# A nanobody against a bacterial DUF721 protein

How does a binder grip a helical surface where greasy and charged side chains lie close together? Covering leucine and valine releases ordered water, but covering glutamate or arginine costs hydration energy that a polar partner must usually repay. This is the problem posed by our target, a bacterial DUF721 domain-containing protein.

Target sequence: MKRNDAEQIGKLIQQYLRQESLESPLNEQRLLDAWPQVLGPAASYTSNLYIRNQTLYVHLTSAALRQELMMGRELLVRTLNQRVGATVITNIIFR

The binder is a 113-residue nanobody with three recognition loops, CDR1 to CDR3.

Starting design: DVQLVESGGGLVQPGGSLRLSCAASESISGWVFMAWYRQGPGEQRELVAVINLVGETNYADSVKGRFTISRDNAKNMVYLLMSNLRPEDTAVYYCNRFGAGPWGQGTQVTVSS

Predicted complex (target, then binder):
């Protein structure tokens, strides 16, 4: 097996892991990484950010921002999933 | 620091229309969300409309069906078309990315007979 074949096998293993539901934790991390890109400067108010049961939990240090983002929650879900290219979350809970 | 300049406000009668403009000092083509806010006398600033990069929008219930947010990334402009204006729409209107400061001076909209 040539050296290029071993590299191609390595890429195929990565694709397999993505498709065999091991990709869920990778997509969750991609969604968490997308949060500051989507929020821009307002992301600095985020004190904790994690996913559980297809729900993004967002802890904010600003009550005003929390109320604003609650109004845009549905659009945030769609925008975050779109940037990952997968349906990672179905809801956001603001704390 | 980004500067946002709102314009297009004024005095209108109930049922009237206005188009607000927001000029950004930087390219907004990488800004995923843009929004319009308003603050009435003695009130907290509230979000009234939001738009993402692909043009999907959401509106406060109080303005849904009457206001339309749009963006022109090539011109670094965000707009708010306000129709069928009511006295309760009287406020200073601001544009920004989701709640981030600093805020511009805003543009006053006054709806009165």
């Amino acid at each position: 097996m040539k050296r290029n074949d071993a590299e191609q096998i390595g890429k195929l293993i990565q694709q397999y892991l993505r498709q065999e539901s091991l990709e869920s934790p990778l997509n969750e991390q991609r969604l968490l990484d997308a949060w500051p890109q989507v929020l821009g400067p307002a992301a600095s108010y985020t004190s904790n950010l994690y996913i559980r049961n297809q729900t993004l939990y967002v802890h904010l240090t600003s009550a005003a921002l929390r109320q604003e983002l609650m109004m845009g929650r549905e659009l945030l879900v769609r925008t975050l999933n779109q940037r990952v290219g997968a349906t990672v979350i179905t809801n956001i809970i603001f704390r | 620091d980004v500067q946002l300049v709102e314009s297009g406000g004024g005095l209108v009668q109930p049922g009237g229309s206005l188009r607000l403009s927001c000029a950004a000092s930087e390219s907004i083509s990488g800004w995923v969300f843009m929004a319009w806010y308003r603050q009435g006398p003695g009130e907290q600033r509230e979000l009234v409309a939001v738009i993402n990069l692909v043009g999907e929008t959401n509106y406060a219930d109080s303005v849904k069906g009457r206001f339309t947010i749009s963006r022109d990334n090539a011109k670094n402009m965000v707009y708010l078309l306000m129709s069928n204006l009511r006295p309760e729409d009287t406020a200073v209107y601001y544009c920004n990315r989701f709640g981030a400061g600093p805020w511009g001076q805003g543009t006053q909209v006054t709806v009165s007979s």

Numbering is sequential along each chain, without an antibody scheme. All structures and binding effects here are computed by a prediction model, and none is measured.

At the start, binder Phe33 lies against target Val38, Leu75, Leu76 and Thr79, while binder Phe98 covers target Leu69 and Leu76. Binder Tyr37 and the Gly99 backbone hydrogen-bond to target Glu68, and binder Glu56 forms a salt bridge with target Arg78.

Each mutant is built from and compared with the working design, the best so far. All replacements are in the binder, and target residues are labelled as such.

## Phenylalanine 33 to arginine, arginine 97 to tyrosine

Computed binding goes down. Phe33 in CDR1 covers the target's hydrophobic patch, and Arg97 in CDR3 rests on target Pro41, but the mutant has no reliable modelled position. Putting a charge among leucines is plausibly costly, although either replacement could be responsible. The starting design stays.

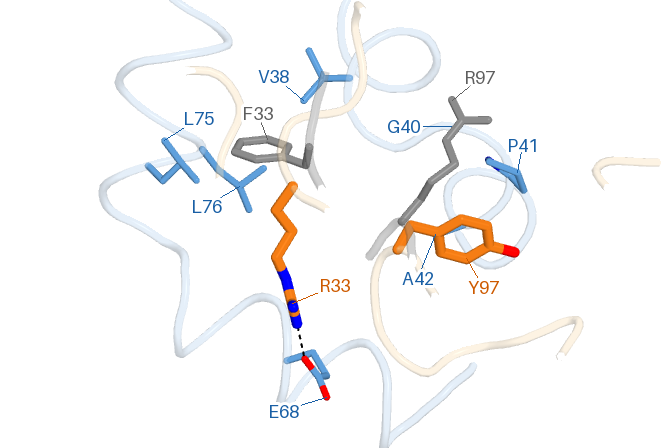
Phenylalanine 33 to arginine and arginine 97 to tyrosine near target Val38, Pro41 and Leu75, with old side chains gray, new ones orange and target residues blue. Each close-up shows one of several predicted models, with close polar atoms joined by dashes; some don't hold up in repeat predictions, and the text doesn't count them.

## Phenylalanine 33 to threonine, phenylalanine 98 to tryptophan

This pair is expected to reduce affinity sharply, and the model cannot place the mutant with confidence. Both rings that contact target Leu76 change at once. Threonine may be too small to cover the patch, while tryptophan may crowd the space beside target Leu69. Neither is kept.

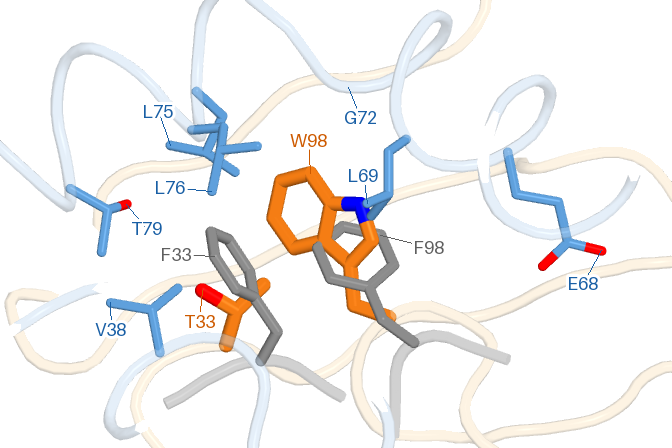
Phenylalanine 33 to threonine and phenylalanine 98 to tryptophan, with target Val38, Leu69, Leu75 and Leu76.

## Phenylalanine 33 to methionine, tyrosine 59 to glutamine

This mutant is a better predicted binder and becomes the working design. Met33 keeps target Val38, Leu75 and Thr79 but gives up Leu76, and neighbouring Val32 now reaches target Arg83. In CDR2, Gln59 only grazes target Met71, as tyrosine did. A flexible hydrophobic chain appears to suit the patch, though the gain cannot be assigned to either replacement alone.

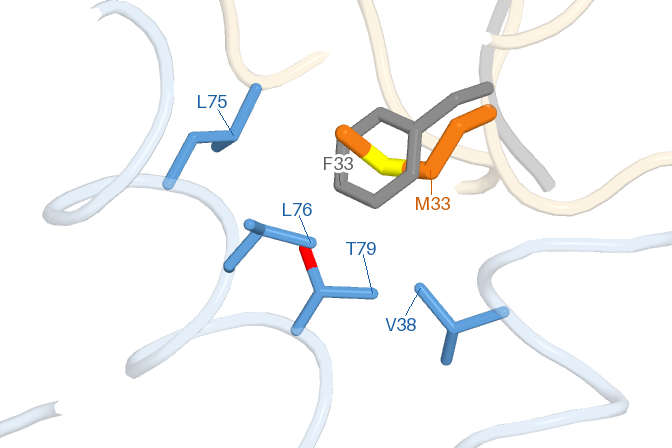
Phenylalanine 33 to methionine, with target Val38, Leu75, Leu76 and Thr79.

## Asparagine 58 to isoleucine, phenylalanine 98 to valine, glycine 99 to lysine

Computed binding falls steeply, with no dependable bound structure, so all three are dropped. Isoleucine cannot reproduce the hydrogen bond from Asn58 to the target Met71 backbone. Valine offers less surface than Phe98, which here touches target Leu39, Leu69 and Leu76. Lysine might attract target Glu68, but could also disturb the loop where the Gly99 backbone bonds to it.

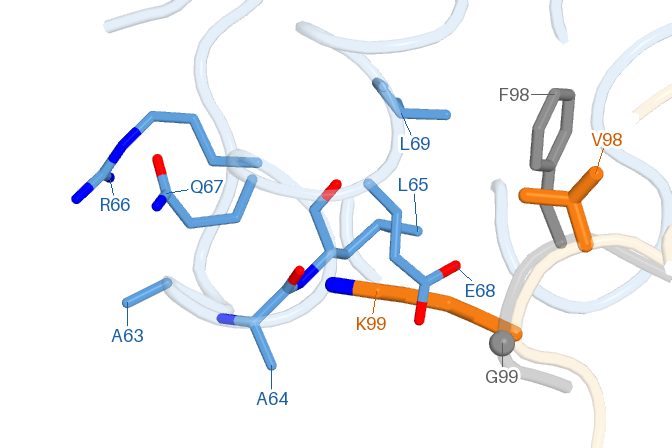
Phenylalanine 98 to valine and glycine 99 to lysine, laid onto the earlier design's pose near target Leu65, Glu68 and Leu69.

## Asparagine 52 to glutamine, valine 54 to arginine

These CDR2 replacements are predicted to be very harmful and are discarded. Asn52 hydrogen-bonds to target Thr79, and Val54 leans on target Gln82; where the mutant would sit is uncertain. Glutamine's extra carbon may misalign the amide, or arginine may be unwelcome near the target's own arginines.

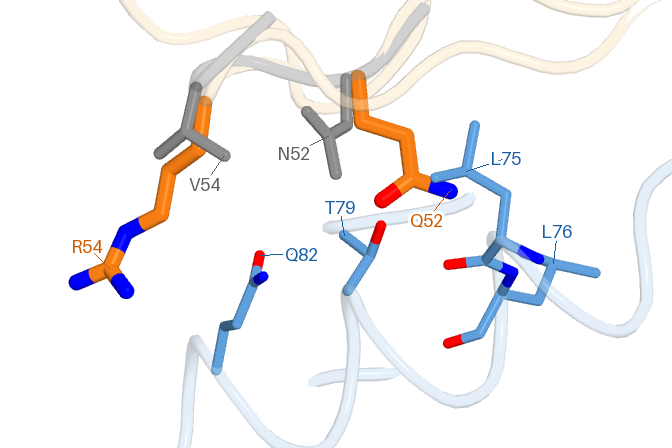
Asparagine 52 to glutamine and valine 54 to arginine, laid onto the earlier design's pose beside target Thr79 and Gln82.

## Valine 32 to isoleucine, arginine 97 to tyrosine

The result is a much poorer predicted binder, and the working design stands. Ile32 retains target Val38 and Arg83 but loses Gln37. Tyr97 still meets target Pro41, and Met33 gains target Leu76. However, target Glu68 loses its hydrogen bonds from Tyr37 and Gly99, along with its contact with Leu47. Losing these partners for a carboxylate probably outweighs the added packing.

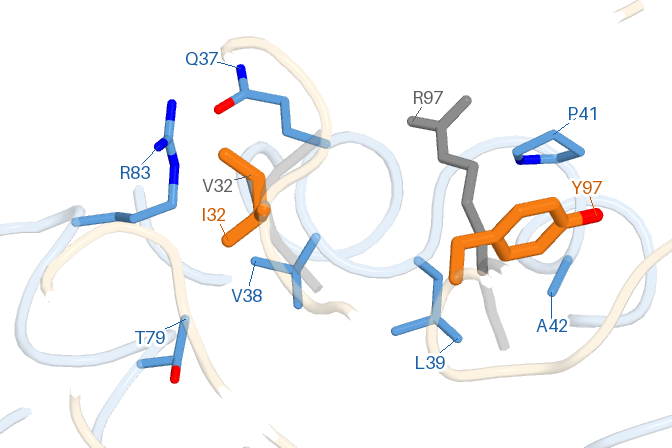
Valine 32 to isoleucine and arginine 97 to tyrosine, with target Gln37, Val38, Pro41 and Arg83.

## Arginine 97 to lysine, alanine 100 to leucine

Predicted affinity drops greatly, and neither replacement goes forward. Both original CDR3 residues touch target Pro41, whereas the mutant finds no convincing placement. Lysine preserves the charge but lacks arginine's flat guanidinium group, and leucine may overfill a space that fits alanine.

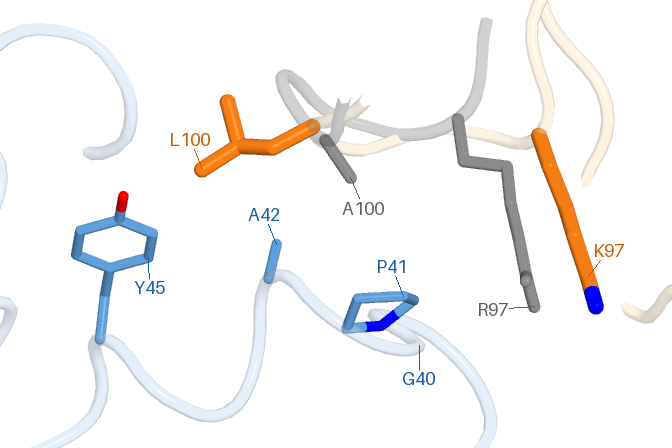
Arginine 97 to lysine and alanine 100 to leucine, with target Gly40, Pro41 and Ala42.

## Valine 32 to glutamate, phenylalanine 98 to leucine

Computed binding goes up, and both replacements enter the working design. Where valine merely touched target Arg83, Glu32 forms a salt bridge with it while lying against target Val38 and Thr79. Leu98 keeps only target Leu69 of the ring's partners. The Gly99 bond to target Glu68 and the Ala100 contact with target Pro41 also disappear. The new charge pair plausibly outweighs these losses, though it is not tested alone.

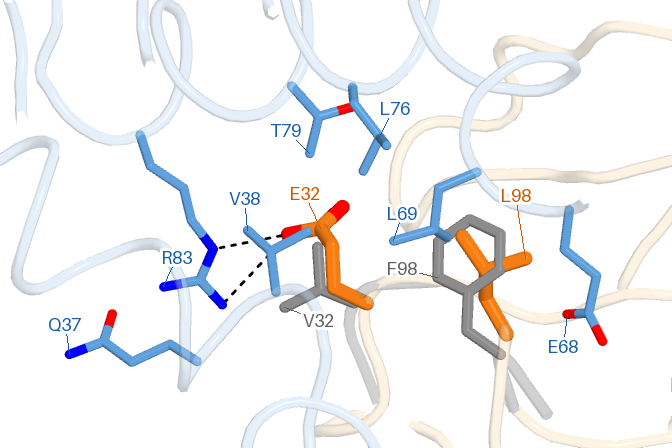
Valine 32 to glutamate and phenylalanine 98 to leucine, with target Val38, Leu69, Thr79 and Arg83.

## Isoleucine 51 to valine, arginine 97 to lysine

Together these are expected to reduce affinity, and they are not retained. Position 51 in CDR2 hardly reaches target Leu75 with either side chain, and Lys97 rests on target Pro41 as arginine does. The contacts do not explain the decline.

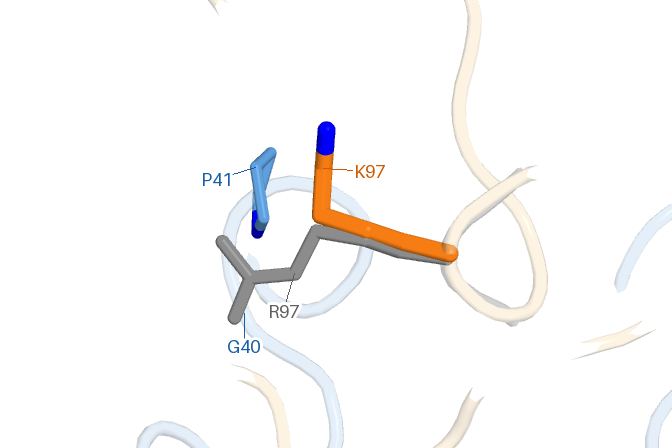
Arginine 97 to lysine, with target Gly40 and Pro41.

## Valine 50 to lysine, arginine 97 to lysine

Here computed binding goes far down, and the model settles on no trustworthy complex. Val50 in CDR2 sits against target Leu75, where a lysine would probably bury an unpaired charge. The previous mutant also carries Lys97 and suffers less, which casts suspicion on Lys50. The working design is unchanged.

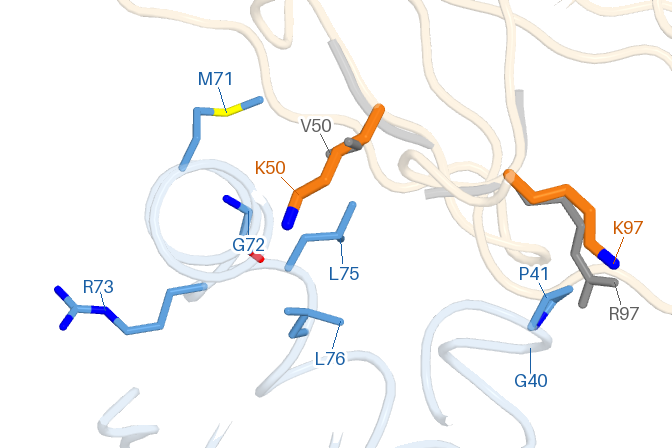
Valine 50 to lysine and arginine 97 to lysine, laid onto the earlier design's pose near target Pro41 and Leu75.

## Glutamate 32 to glutamine, valine 54 to threonine, arginine 97 to isoleucine

This combination is predicted to do substantial harm and is set aside. Neutral Gln32 keeps target Val38 but loses Thr79 and the salt bridge to Arg83. Ile97 leaves target Pro41 without finding a stable alternative. Thr54 gains a hydrogen bond to target Gln82, and Asn52 adds packing against target Thr79, but these apparently cannot compensate.

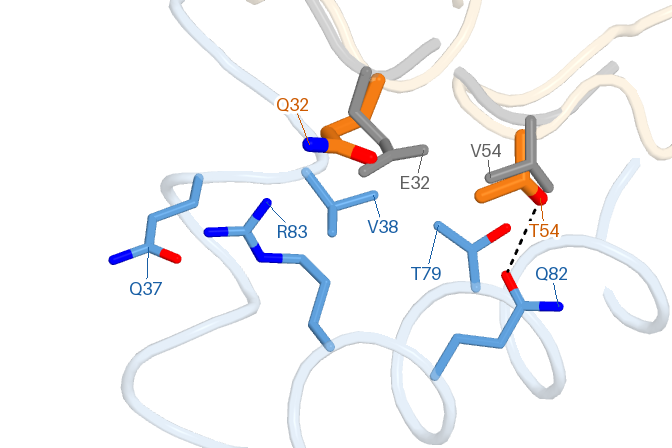
Glutamate 32 to glutamine and valine 54 to threonine, with target Val38, Thr79, Gln82 and Arg83.

## Glutamate 32 to aspartate, methionine 33 to phenylalanine

The mutant is a far poorer predicted binder, so Glu32 and Met33 stay. Yet Asp32 keeps glutamate's contacts, including the salt bridge to target Arg83. Phe33 adds target Leu76 and Thr79, and Gly99 regains its bond to target Glu68. Nothing in these contacts accounts for the loss, although the shorter acid might reach its partner less comfortably.

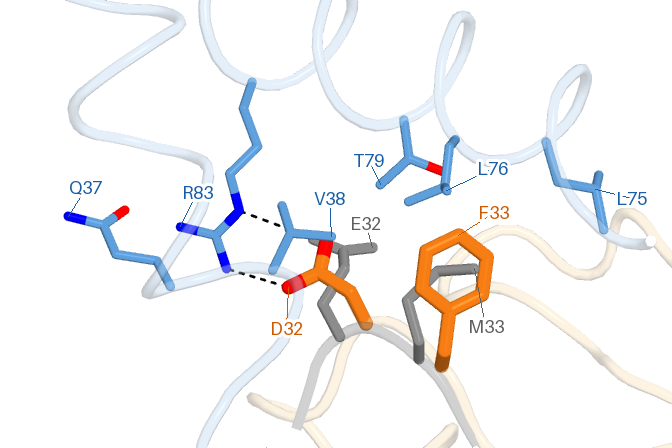
Glutamate 32 to aspartate and methionine 33 to phenylalanine, with target Val38, Leu76, Thr79 and Arg83.

## Asparagine 58 to glutamine, leucine 98 to alanine

Computed binding declines, and the pair is rejected. Gln58 extends asparagine's hydrogen bonding from the target Met71 backbone to those of Glu74 and Leu75, and it touches target Gly72 and Glu74. Ala98, however, loses target Leu69 and only skims the nearby surface. Removing hydrophobic bulk may cost more than the longer amide earns.

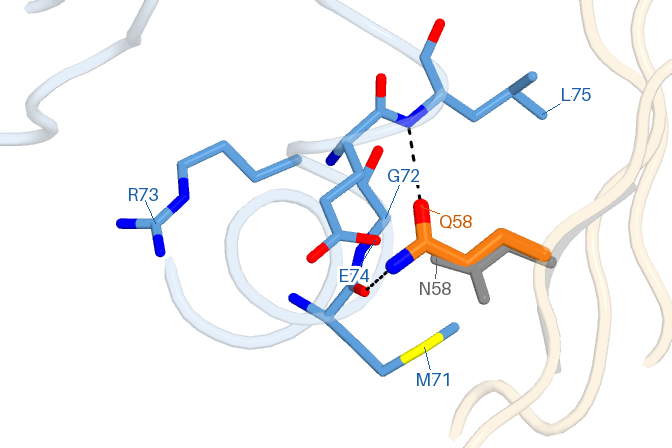
Asparagine 58 to glutamine, with target Met71, Gly72, Glu74 and Leu75.

## Methionine 33 to phenylalanine, asparagine 58 to glutamine, glycine 99 to aspartate

These replacements are expected to enhance affinity, and all join the working design. Phe33 again adds target Leu76 and Thr79 to Val38 and Leu75. Gln58 bonds to the backbones of target Met71 and Leu75 and lies along Gly72. Ala100 recovers target Pro41, while Leu98 loosens from target Leu69.

Where glycine only brushed target Glu68, Asp99 presses against it, bringing like charges together. That should be unfavorable, so aspartate may simply be tolerated. Phe33 and Gln58 each appear earlier in poorer predicted binders, showing how much the accompanying replacements matter.

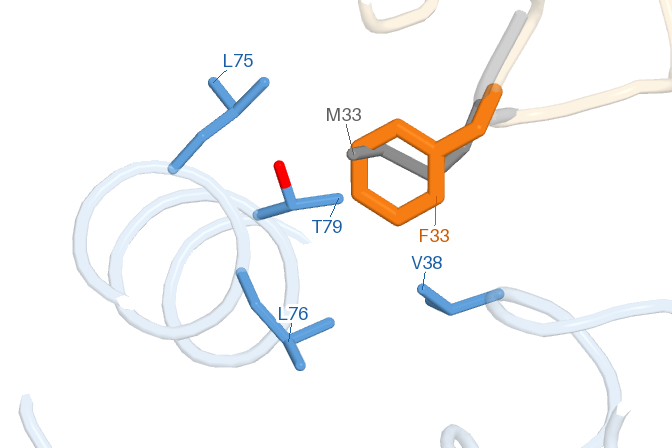
Methionine 33 to phenylalanine, with target Val38, Leu75, Leu76 and Thr79.

## Asparagine 52 to arginine, leucine 98 to phenylalanine

A large fall in computed binding follows, with no credible docking, and both are left out. Asn52 bonds to target Thr79, while Leu98 only skirts target Leu69 and its neighbours. Since earlier working designs accommodate Phe98, the likelier cause is arginine, a long cation replacing a compact amide near target Arg78.

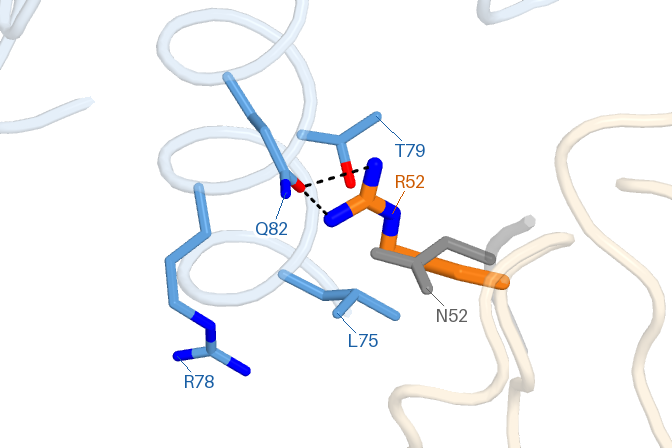
Asparagine 52 to arginine, with target Leu75, Arg78, Thr79 and Gln82.

## Glutamate 32 to tryptophan, valine 50 to methionine, glutamate 56 to threonine

This set is expected to reduce affinity severely and is not adopted. It removes the acids that pair with target Arg83 and Arg78, the second of which also bonds to target Gln82, and lengthens the side chain facing target Leu75. The mutant's position is unresolved, but losing both salt bridges is a reasonable explanation.

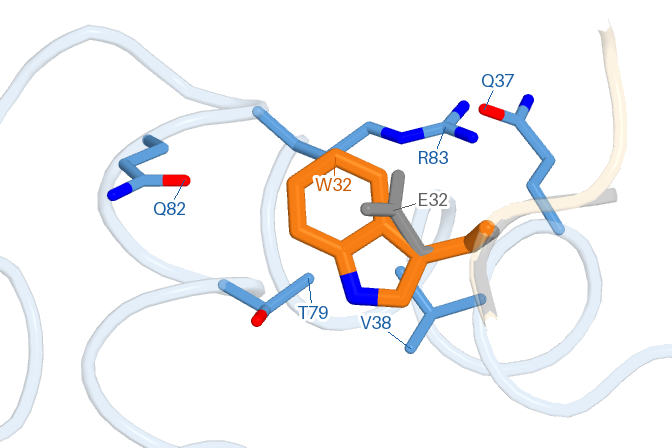
Glutamate 32 to tryptophan, laid onto the earlier design's pose near target Val38, Thr79 and Arg83.

## The resulting design and the target's preferences

The best design carries Glu32, Gln58, Gln59, Leu98 and Asp99, with position 33 back at phenylalanine. It is a far better predicted binder than the start, and its interface is modelled with confidence.

Final design: DVQLVESGGGLVQPGGSLRLSCAASESISGWEFMAWYRQGPGEQRELVAVINLVGETQQADSVKGRFTISRDNAKNMVYLLMSNLRPEDTAVYYCNRLDAGPWGQGTQVTVSS

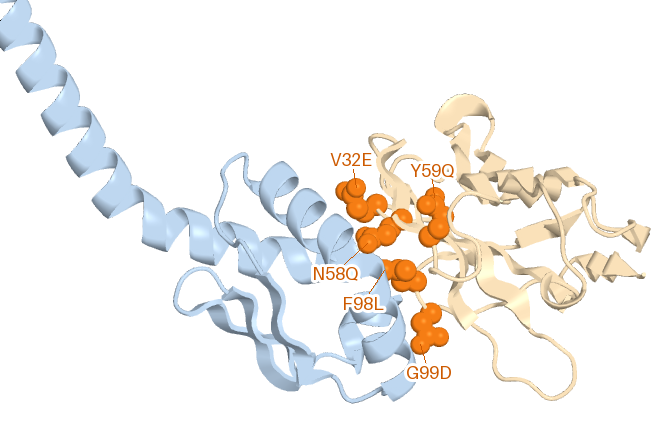
The whole final complex, with the target pale blue, the binder pale orange and side chains that differ from the start as orange spheres.

The predictions favor a hydrophobic centre: phenylalanine or methionine at binder position 33 over target Val38 and Leu75, valine at 50, and leucine or phenylalanine at 98 near target Leu69. Around it, they favor glutamates at 32 and 56 facing target Arg83 and Arg78, asparagine at 52 for target Thr79, and an amide at 58 for the target backbone. Framework Tyr37 and Leu47 meet target Glu68, while Arg97 and Ala100 cover target Pro41.

The predictions disfavor positive charge at 33, 50, 52 or 54, small side chains at 33 or 98, and exchanging Glu32 even for aspartate or glutamine. Every mutant lacking Arg97 also loses computed binding. Because replacements always come in groups, these preferences are inferences from combinations.